# Reshaping an antibody interface with KaiB

The target is the circadian clock protein KaiB from Sedimentisphaera: MSGDNTLMVLRLYVAGKNVNSTLAIENLEKLCRRCNSFEYDLKIVDVLKNPETALEKGIFVTPALEILEPAPGGMVYGTLSDSAVLKPFFPNL

The starting antibody Fv, with heavy and light chains each numbered sequentially: VH: EVQLVESGGGLVQPGGSLRLSCAASGFTFDDYAMSWVRQAPGKGLEWVSVINEIDIAYYADSVKGRFTISRHNSKNTLYLQMNSLRAEDTAVYYCARNHRGYLVWGQGTTVTVSS VL: DIVMTQSPSFLSASVGDRVTITCRASQGIGSKLAWYQQKPGKAPKLLIYAASKLESGVPSRFSGSGSGTEFTLTISSLQPEDFATYYCQQYNSLTRVTFGQGTKLEIK

Modelled complex:
Amino acid sequence: MSGDNTLMVLRLYVAGKNVNSTLAIENLEKLCRRCNSFEYDLKIVDVLKNPETALEKGIFVTPALEILEPAPGGMVYGTLSDSAVLKPFFPNL
Amino acid sequence: EVQLVESGGGLVQPGGSLRLSCAASGFTFDDYAMSWVRQAPGKGLEWVSVINEIDIAYYADSVKGRFTISRHNSKNTLYLQMNSLRAEDTAVYYCARNHRGYLVWGQGTTVTVSS
Amino acid sequence: DIVMTQSPSFLSASVGDRVTITCRASQGIGSKLAWYQQKPGKAPKLLIYAASKLESGVPSRFSGSGSGTEFTLTISSLQPEDFATYYCQQYNSLTRVTFGQGTKLEIK
């Protein structure tokens, strides 16, 4: 009954392997480790290999973190280094 | 069904090199991180390395600088290049699909490092 | 590194018994814990992920519970095919996972 965390559905959009992609992934993993009140369904999406996905989502700048669930969700751009921008989505920061 | 088949194990002298391969099928290889885990004879499980979907790699301290994980996504193949091998590297090496930390395992391939 | 400690290291039980194996983490890991079964000469097989979620195809007699630092694997009615070594694994850190030392379950 108790013990199940709320599911958070995340997609991290990157443009191949580079310094910004690496920072974004590392910062996201630290964030998920710190904020363990959620279960995470996370996928890393390379927009260079998935251009149709990028077009559908309107991804113009990478890295970009899409929060699909819980509602209302949102989009956070950059390397995820600024906790103030993340705090509305991850309240236990 | 996820299938992971390791190959390339064998007997090698200390200081030698060996390259392990893992053929993957039954899932979209490009969508997953991949890991190597080893088990020395009669011992528990030891994580060795992980490589993510965009080729960023991490290593256990015991192998860092000597082992290189890589992947060839169009061949659905994971690799482990092992250099400067030591007796303590003797183990069964498992390829694993890494689903954000938890693993689905291959059959294993045996590496023996002995004079 | 997060140290995972299993208890007991060795367990002898009879078919039909209820068996509980405990795993303790040296720091909080939320529910990011997996359980594996390994039979002699075989690869480990995933039983449970996220501390309590049963992997597809795993018999319902297996269950997991716990969060934070204390976790249990329970087999409600032991079957002959359940004699194996069981490992817990934390994945709170995706780049530095660690395993418990294992619990060998043998037939009495």

Every structure and binding effect described here is computed rather than measured.

## The heavy-chain loops and their light-chain neighbours

What happens when heavy I54->E is combined with heavy R100->P?

Prediction: The modelled interface deteriorates sharply. In the starting design, our initial reference, heavy I54 lies against target V14, I25 and D46, while heavy R100 hydrogen-bonds to target L42's backbone. The variant has no reliable placement. Glutamate brings charge to a partly greasy patch and proline cannot donate that bond, so either could be responsible.

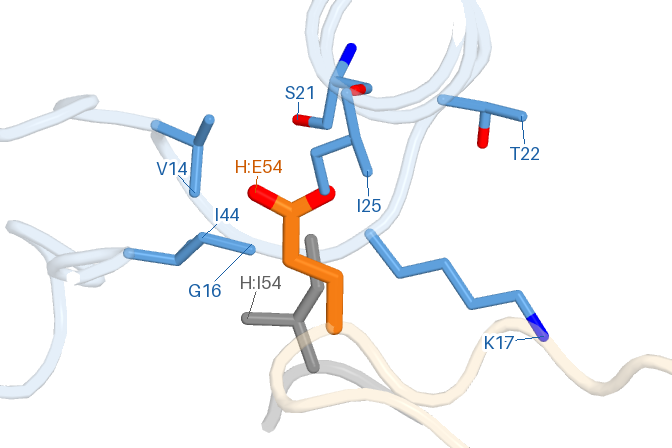
Heavy I54->E, overlaid on the earlier pose near target V14, I25 and I44, with the old side chain gray, the new one orange and target residues blue. In every panel, a dashed line is a polar contact in that particular model; some don't hold up in repeat predictions, and the text doesn't count them.

How does heavy I54->L fare with light S93->D?

Prediction: Computed affinity drops steeply. No dependable pose emerges. Leucine keeps isoleucine's hydrophobicity but branches differently, while aspartate adds charge where light S93 only grazes target R33. Their effects cannot be separated.

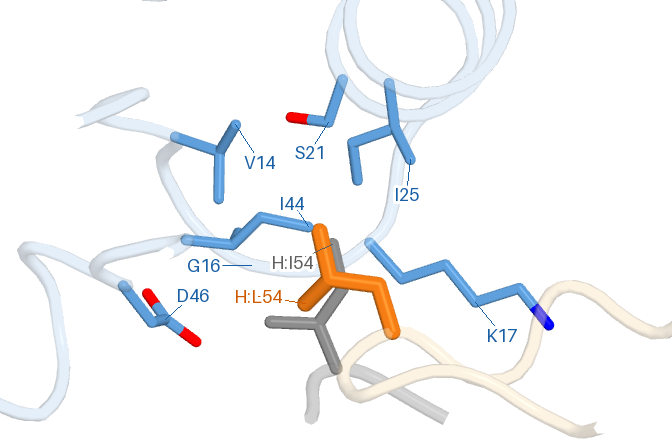
Heavy I54->L beside target V14, I25 and D46.

What about heavy D55->E together with heavy R100->S?

Prediction: The modelled interface improves. Heavy E55 keeps the backbone hydrogen bond to target K17, and heavy S100 still bonds to target L42's backbone, though without arginine's packing. Heavy N52 now touches target I44, while heavy E53 and light K32 bond to the backbones of target I44 and C32, respectively. Neither replacement can be credited alone; both enter the reference.

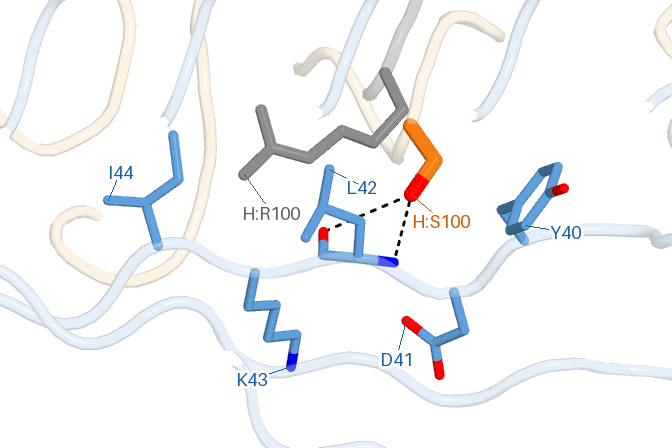
Heavy R100->S near target D41, L42 and K43.

Next, what do heavy E55->Y and light G30->L do?

Prediction: The pair is far inferior by the score. In the reference, heavy E55 bonds through its backbone to target K17, and light G30 just brushes target N36. Both replacements add bulk that might not fit, but without a trustworthy pose the cause stays open.

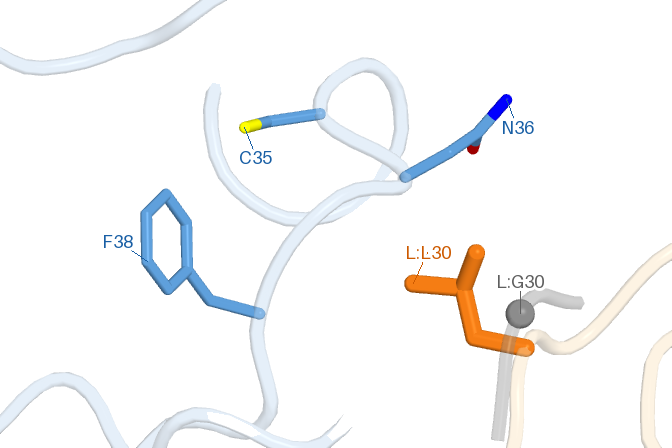
Light G30->L beside target C35, N36 and F38.

What does light T95->I do on its own?

Prediction: Predicted affinity increases. Threonine hardly reaches target E29, whereas isoleucine rests against it, plausibly covering the glutamate's nonpolar stem. Light L94 gains packing on target C32, and light G28 and Y91 gain hydrogen bonds to target N36 and E39, respectively. Other polar links disappear, including light K53's salt bridge to target E39. Light I95 joins the reference.

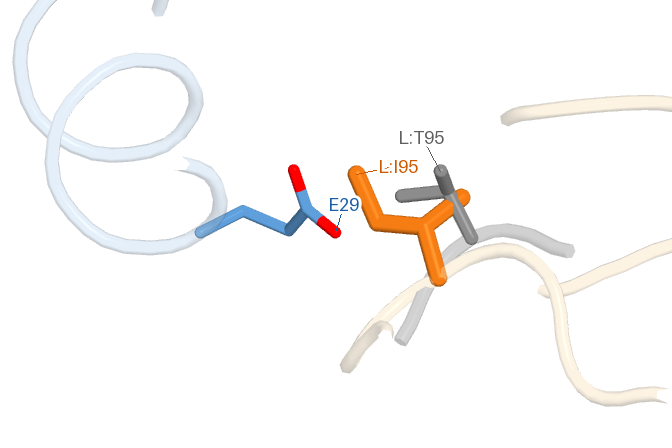
Light T95->I next to target E29.

## CDR-H2, CDR-H3 and the light loops along the target's helix and strands

Where does heavy I54->N lead?

Prediction: Modelled affinity decreases greatly. Isoleucine sits against target V14, I25, I44 and D46; with asparagine, no convincing pose is found. This single replacement suggests that a polar amide is a poor match for the largely hydrophobic patch.

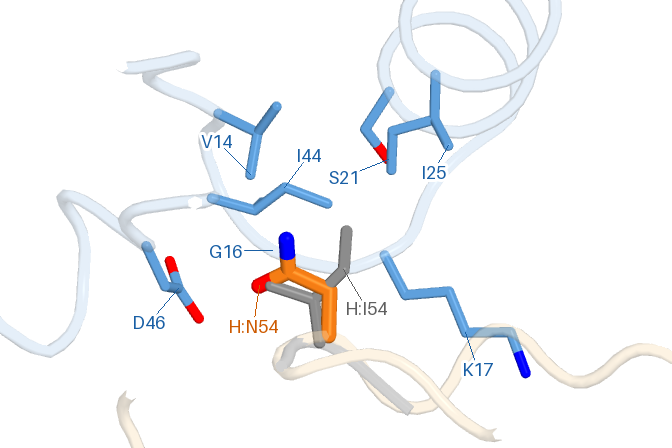
Heavy I54->N, overlaid on the earlier pose near target V14, I25, I44 and D46.

What comes of heavy E53->Y with light G28->P?

Prediction: This design is inferior by the score. Tyrosine spreads across target I44, V45 and D46 but gives up glutamate's hydrogen bond to the I44 backbone. Heavy N52 and I54 also lose touch with target I44. Light P28 keeps the backbone bond to target N36, which makes the tyrosine a plausible, though unisolated, cause.

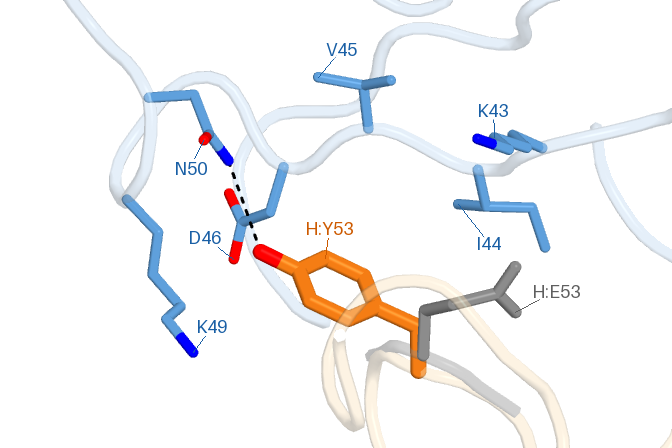
Heavy E53->Y alongside target I44, V45 and D46.

How do light L94->S and light I95->R perform together?

Prediction: The modelled interface deteriorates badly. Light R95 forms a salt bridge with target E29, and light S94 bonds to that residue through its backbone, but leucine's packing on target E29 and C32 vanishes. Heavy-chain contacts with target I44 and K17 go too. Complementary charge apparently does not make up for the lost packing.

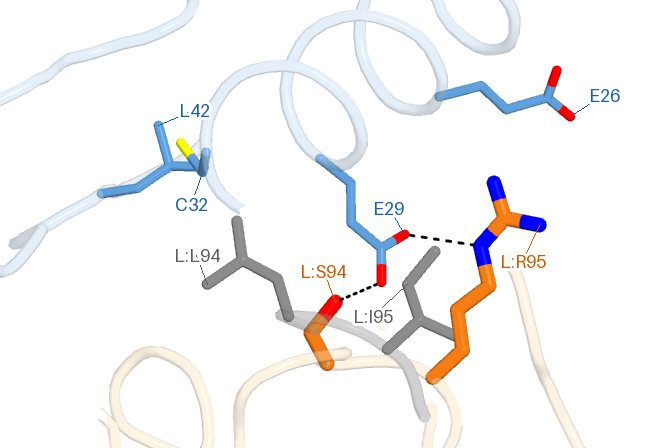
Light L94->S and I95->R near target E29, C32 and L42.

And heavy I54->V paired with heavy S100->V?

Prediction: Predicted affinity is essentially unchanged. Heavy V54 retains target V14, I44 and D46 but no longer reaches I25. Heavy V100 trades serine's hydrogen bond for packing against target D41 and L42. Valine shares isoleucine's branching near the backbone, which may explain its tolerance at 54, although the replacements could offset each other. The reference stays.

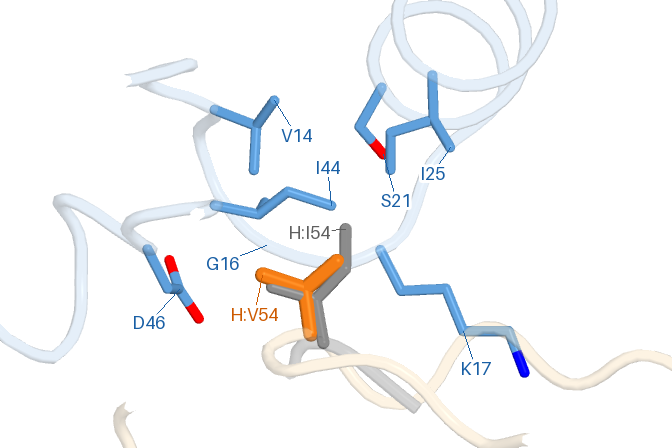
Heavy I54->V among target V14, I25, I44 and D46.

## CDR-L1, CDR-H3 and the surrounding contacts

What follows from light G30->S?

Prediction: Computed affinity falls a long way. Serine touches target N36 and hydrogen-bonds to N5, more than glycine manages. However, light G28, S31 and Y91 lose their bonds to target N36, N5 and E39, respectively. The loop may need glycine's small size or backbone freedom, which would also fit the earlier leucine variant.

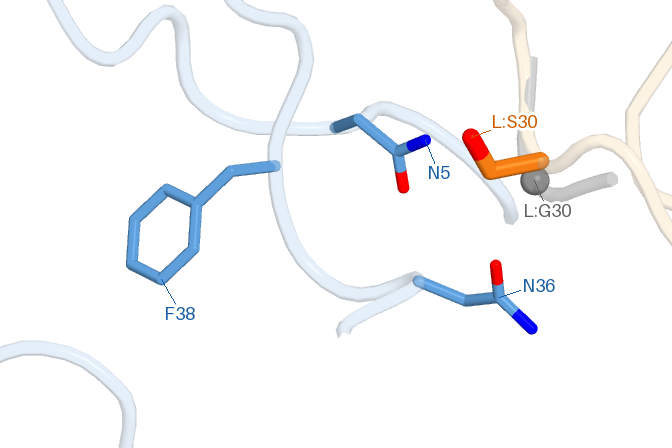
Light G30->S near target N5, N36 and F38.

What does heavy S100->R do in the current reference?

Prediction: It is superior by the score. Serine's bond to the target L42 backbone gives way to a salt bridge with target D41 and packing on L7 and D41. Light K32 also gains contacts with target N36 and E39. Arginine is the starting residue, but it now takes a different partner, and that charge pairing probably helps. It is carried forward.

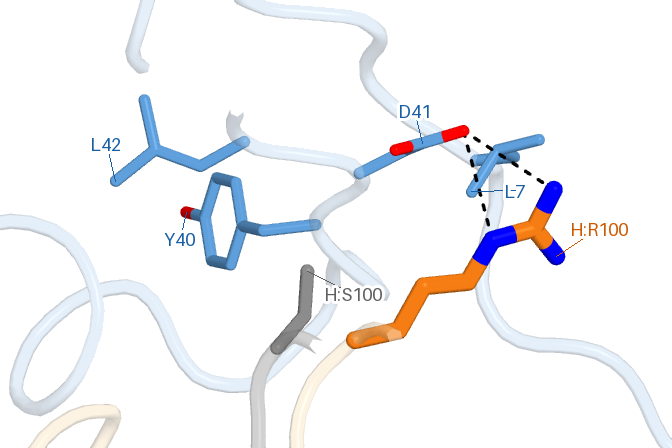
Heavy S100->R near target L7, D41 and L42.

How does light N92->L turn out?

Prediction: Predicted affinity decreases. Both residues lie against target R33, but only asparagine hydrogen-bonds to its backbone. Light K32 also shifts its packing from target E39 to Y40. Leucine is similar in size, so the missing polar group is a likely explanation.

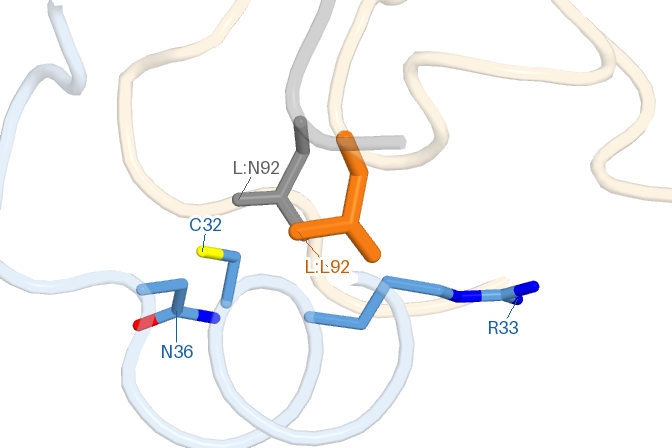
Light N92->L beside target C32, R33 and N36.

## CDR-H2 at the strand edge, and the light-chain loops

What results from heavy E53->F plus light S31->N?

Prediction: The combination is much inferior by the score. It yields no credible pose. Phenylalanine cannot make glutamate's bond to the target I44 backbone, and asparagine may disturb light S31's bond to target N5. Either could contribute.

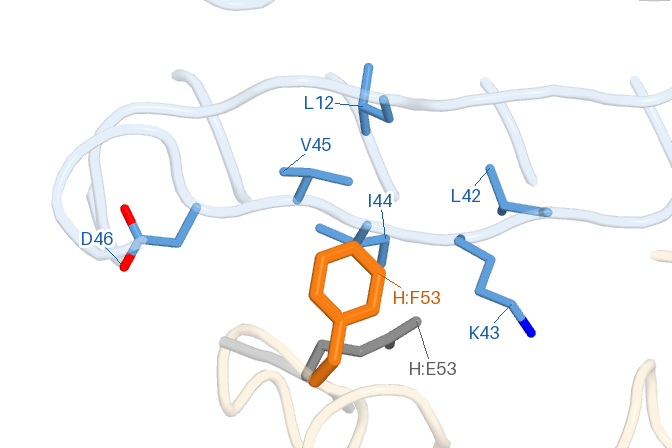
Heavy E53->F, overlaid on the earlier pose near target K43, I44 and V45.

What about heavy E53->W alone?

Prediction: The modelled interface deteriorates severely. The antibody again has no reliable placement, this time from one replacement. Together with the tyrosine and phenylalanine variants, this suggests that glutamate's bond to the target I44 backbone matters, that a ring is too bulky here, or both.

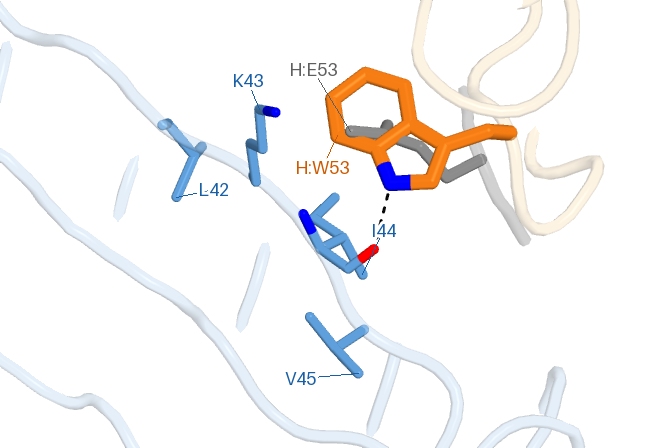
Heavy E53->W beside target K43, I44 and V45.

What is the effect of light K53->R?

Prediction: Modelled affinity stays about level. Neither the reference's lysine nor the new arginine holds a persistent target contact, and the positive charge is conserved. The reference keeps lysine.

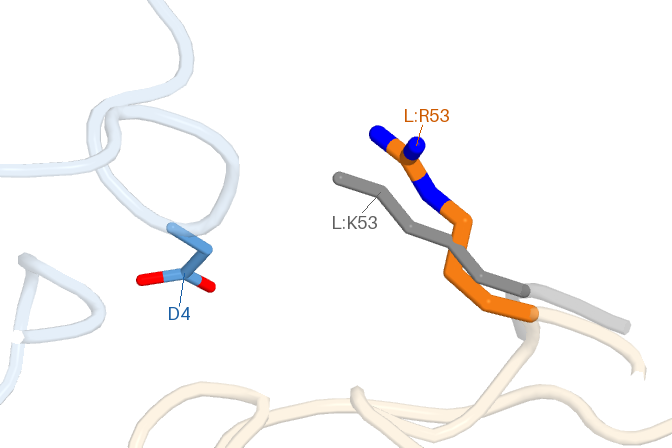
Light K53->R with target D4.

How do heavy N98->R and light L94->I fare?

Prediction: Predicted affinity increases. Light I94 keeps leucine's contacts with target E29 and C32, extends to L28 and L42, and adds a backbone bond to E29. Light Y91 gains packing on target E39, while light N92 loses its packing on target R33. Heavy 98 has no lasting target contact before or after. A closer fit at light 94 is plausible, but an indirect effect of the arginine cannot be excluded. Both enter the reference.

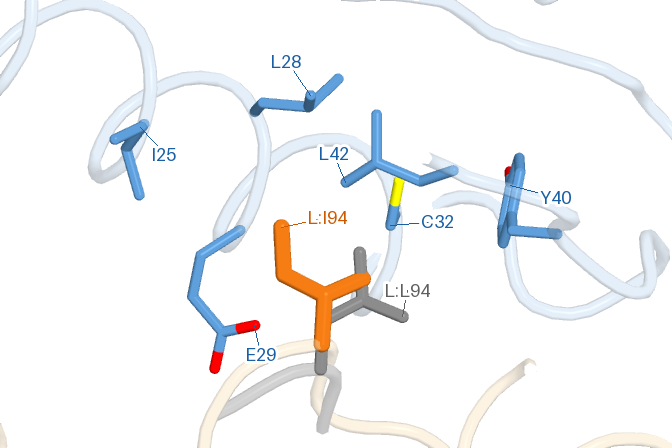
Light L94->I among target L28, E29, C32 and L42.

## The whole interface

The best design overall carries heavy D55->E and N98->R with light L94->I and T95->I; heavy 100 is arginine, as at the start. It is far superior to the starting antibody by the score, and its modelled pose is confident.

Its sequence: VH: EVQLVESGGGLVQPGGSLRLSCAASGFTFDDYAMSWVRQAPGKGLEWVSVINEIEIAYYADSVKGRFTISRHNSKNTLYLQMNSLRAEDTAVYYCARRHRGYLVWGQGTTVTVSS VL: DIVMTQSPSFLSASVGDRVTITCRASQGIGSKLAWYQQKPGKAPKLLIYAASKLESGVPSRFSGSGSGTEFTLTISSLQPEDFATYYCQQYNSIIRVTFGQGTKLEIK

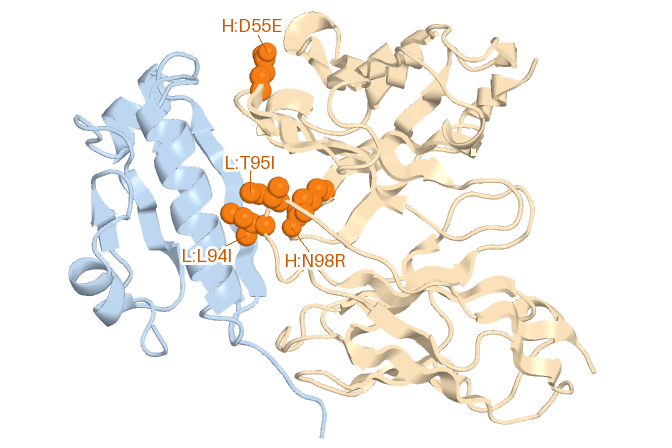
The final complex, with the target pale blue, the antibody pale orange and side chains that differ from the start as orange spheres.

Against KaiB, the predictions favor two hydrophobic anchors. Heavy I54 covers target V14, I25 and I44, with valine tolerated in one paired replacement. Light I94 reaches target L28, C32 and L42, while light I95 lies against target E29.

Around these, the models favor specific polar partners: heavy E53 for the target I44 backbone, light N92 for the R33 backbone, and heavy R100 for the charge of target D41. Heavy E55 and I56 hold target K17, and light K32 and Y91 engage the stretch from target N36 to E39. Light 30 does best as glycine.

The predictions argue against polar residues at heavy 54, aromatic rings at heavy 53, side chains at light 30, leucine at light 92, and exchanging the hydrophobic pair at light 94 and 95 for serine and arginine. A new hydrogen bond or salt bridge is no guarantee of a better model when neighbouring contacts are lost.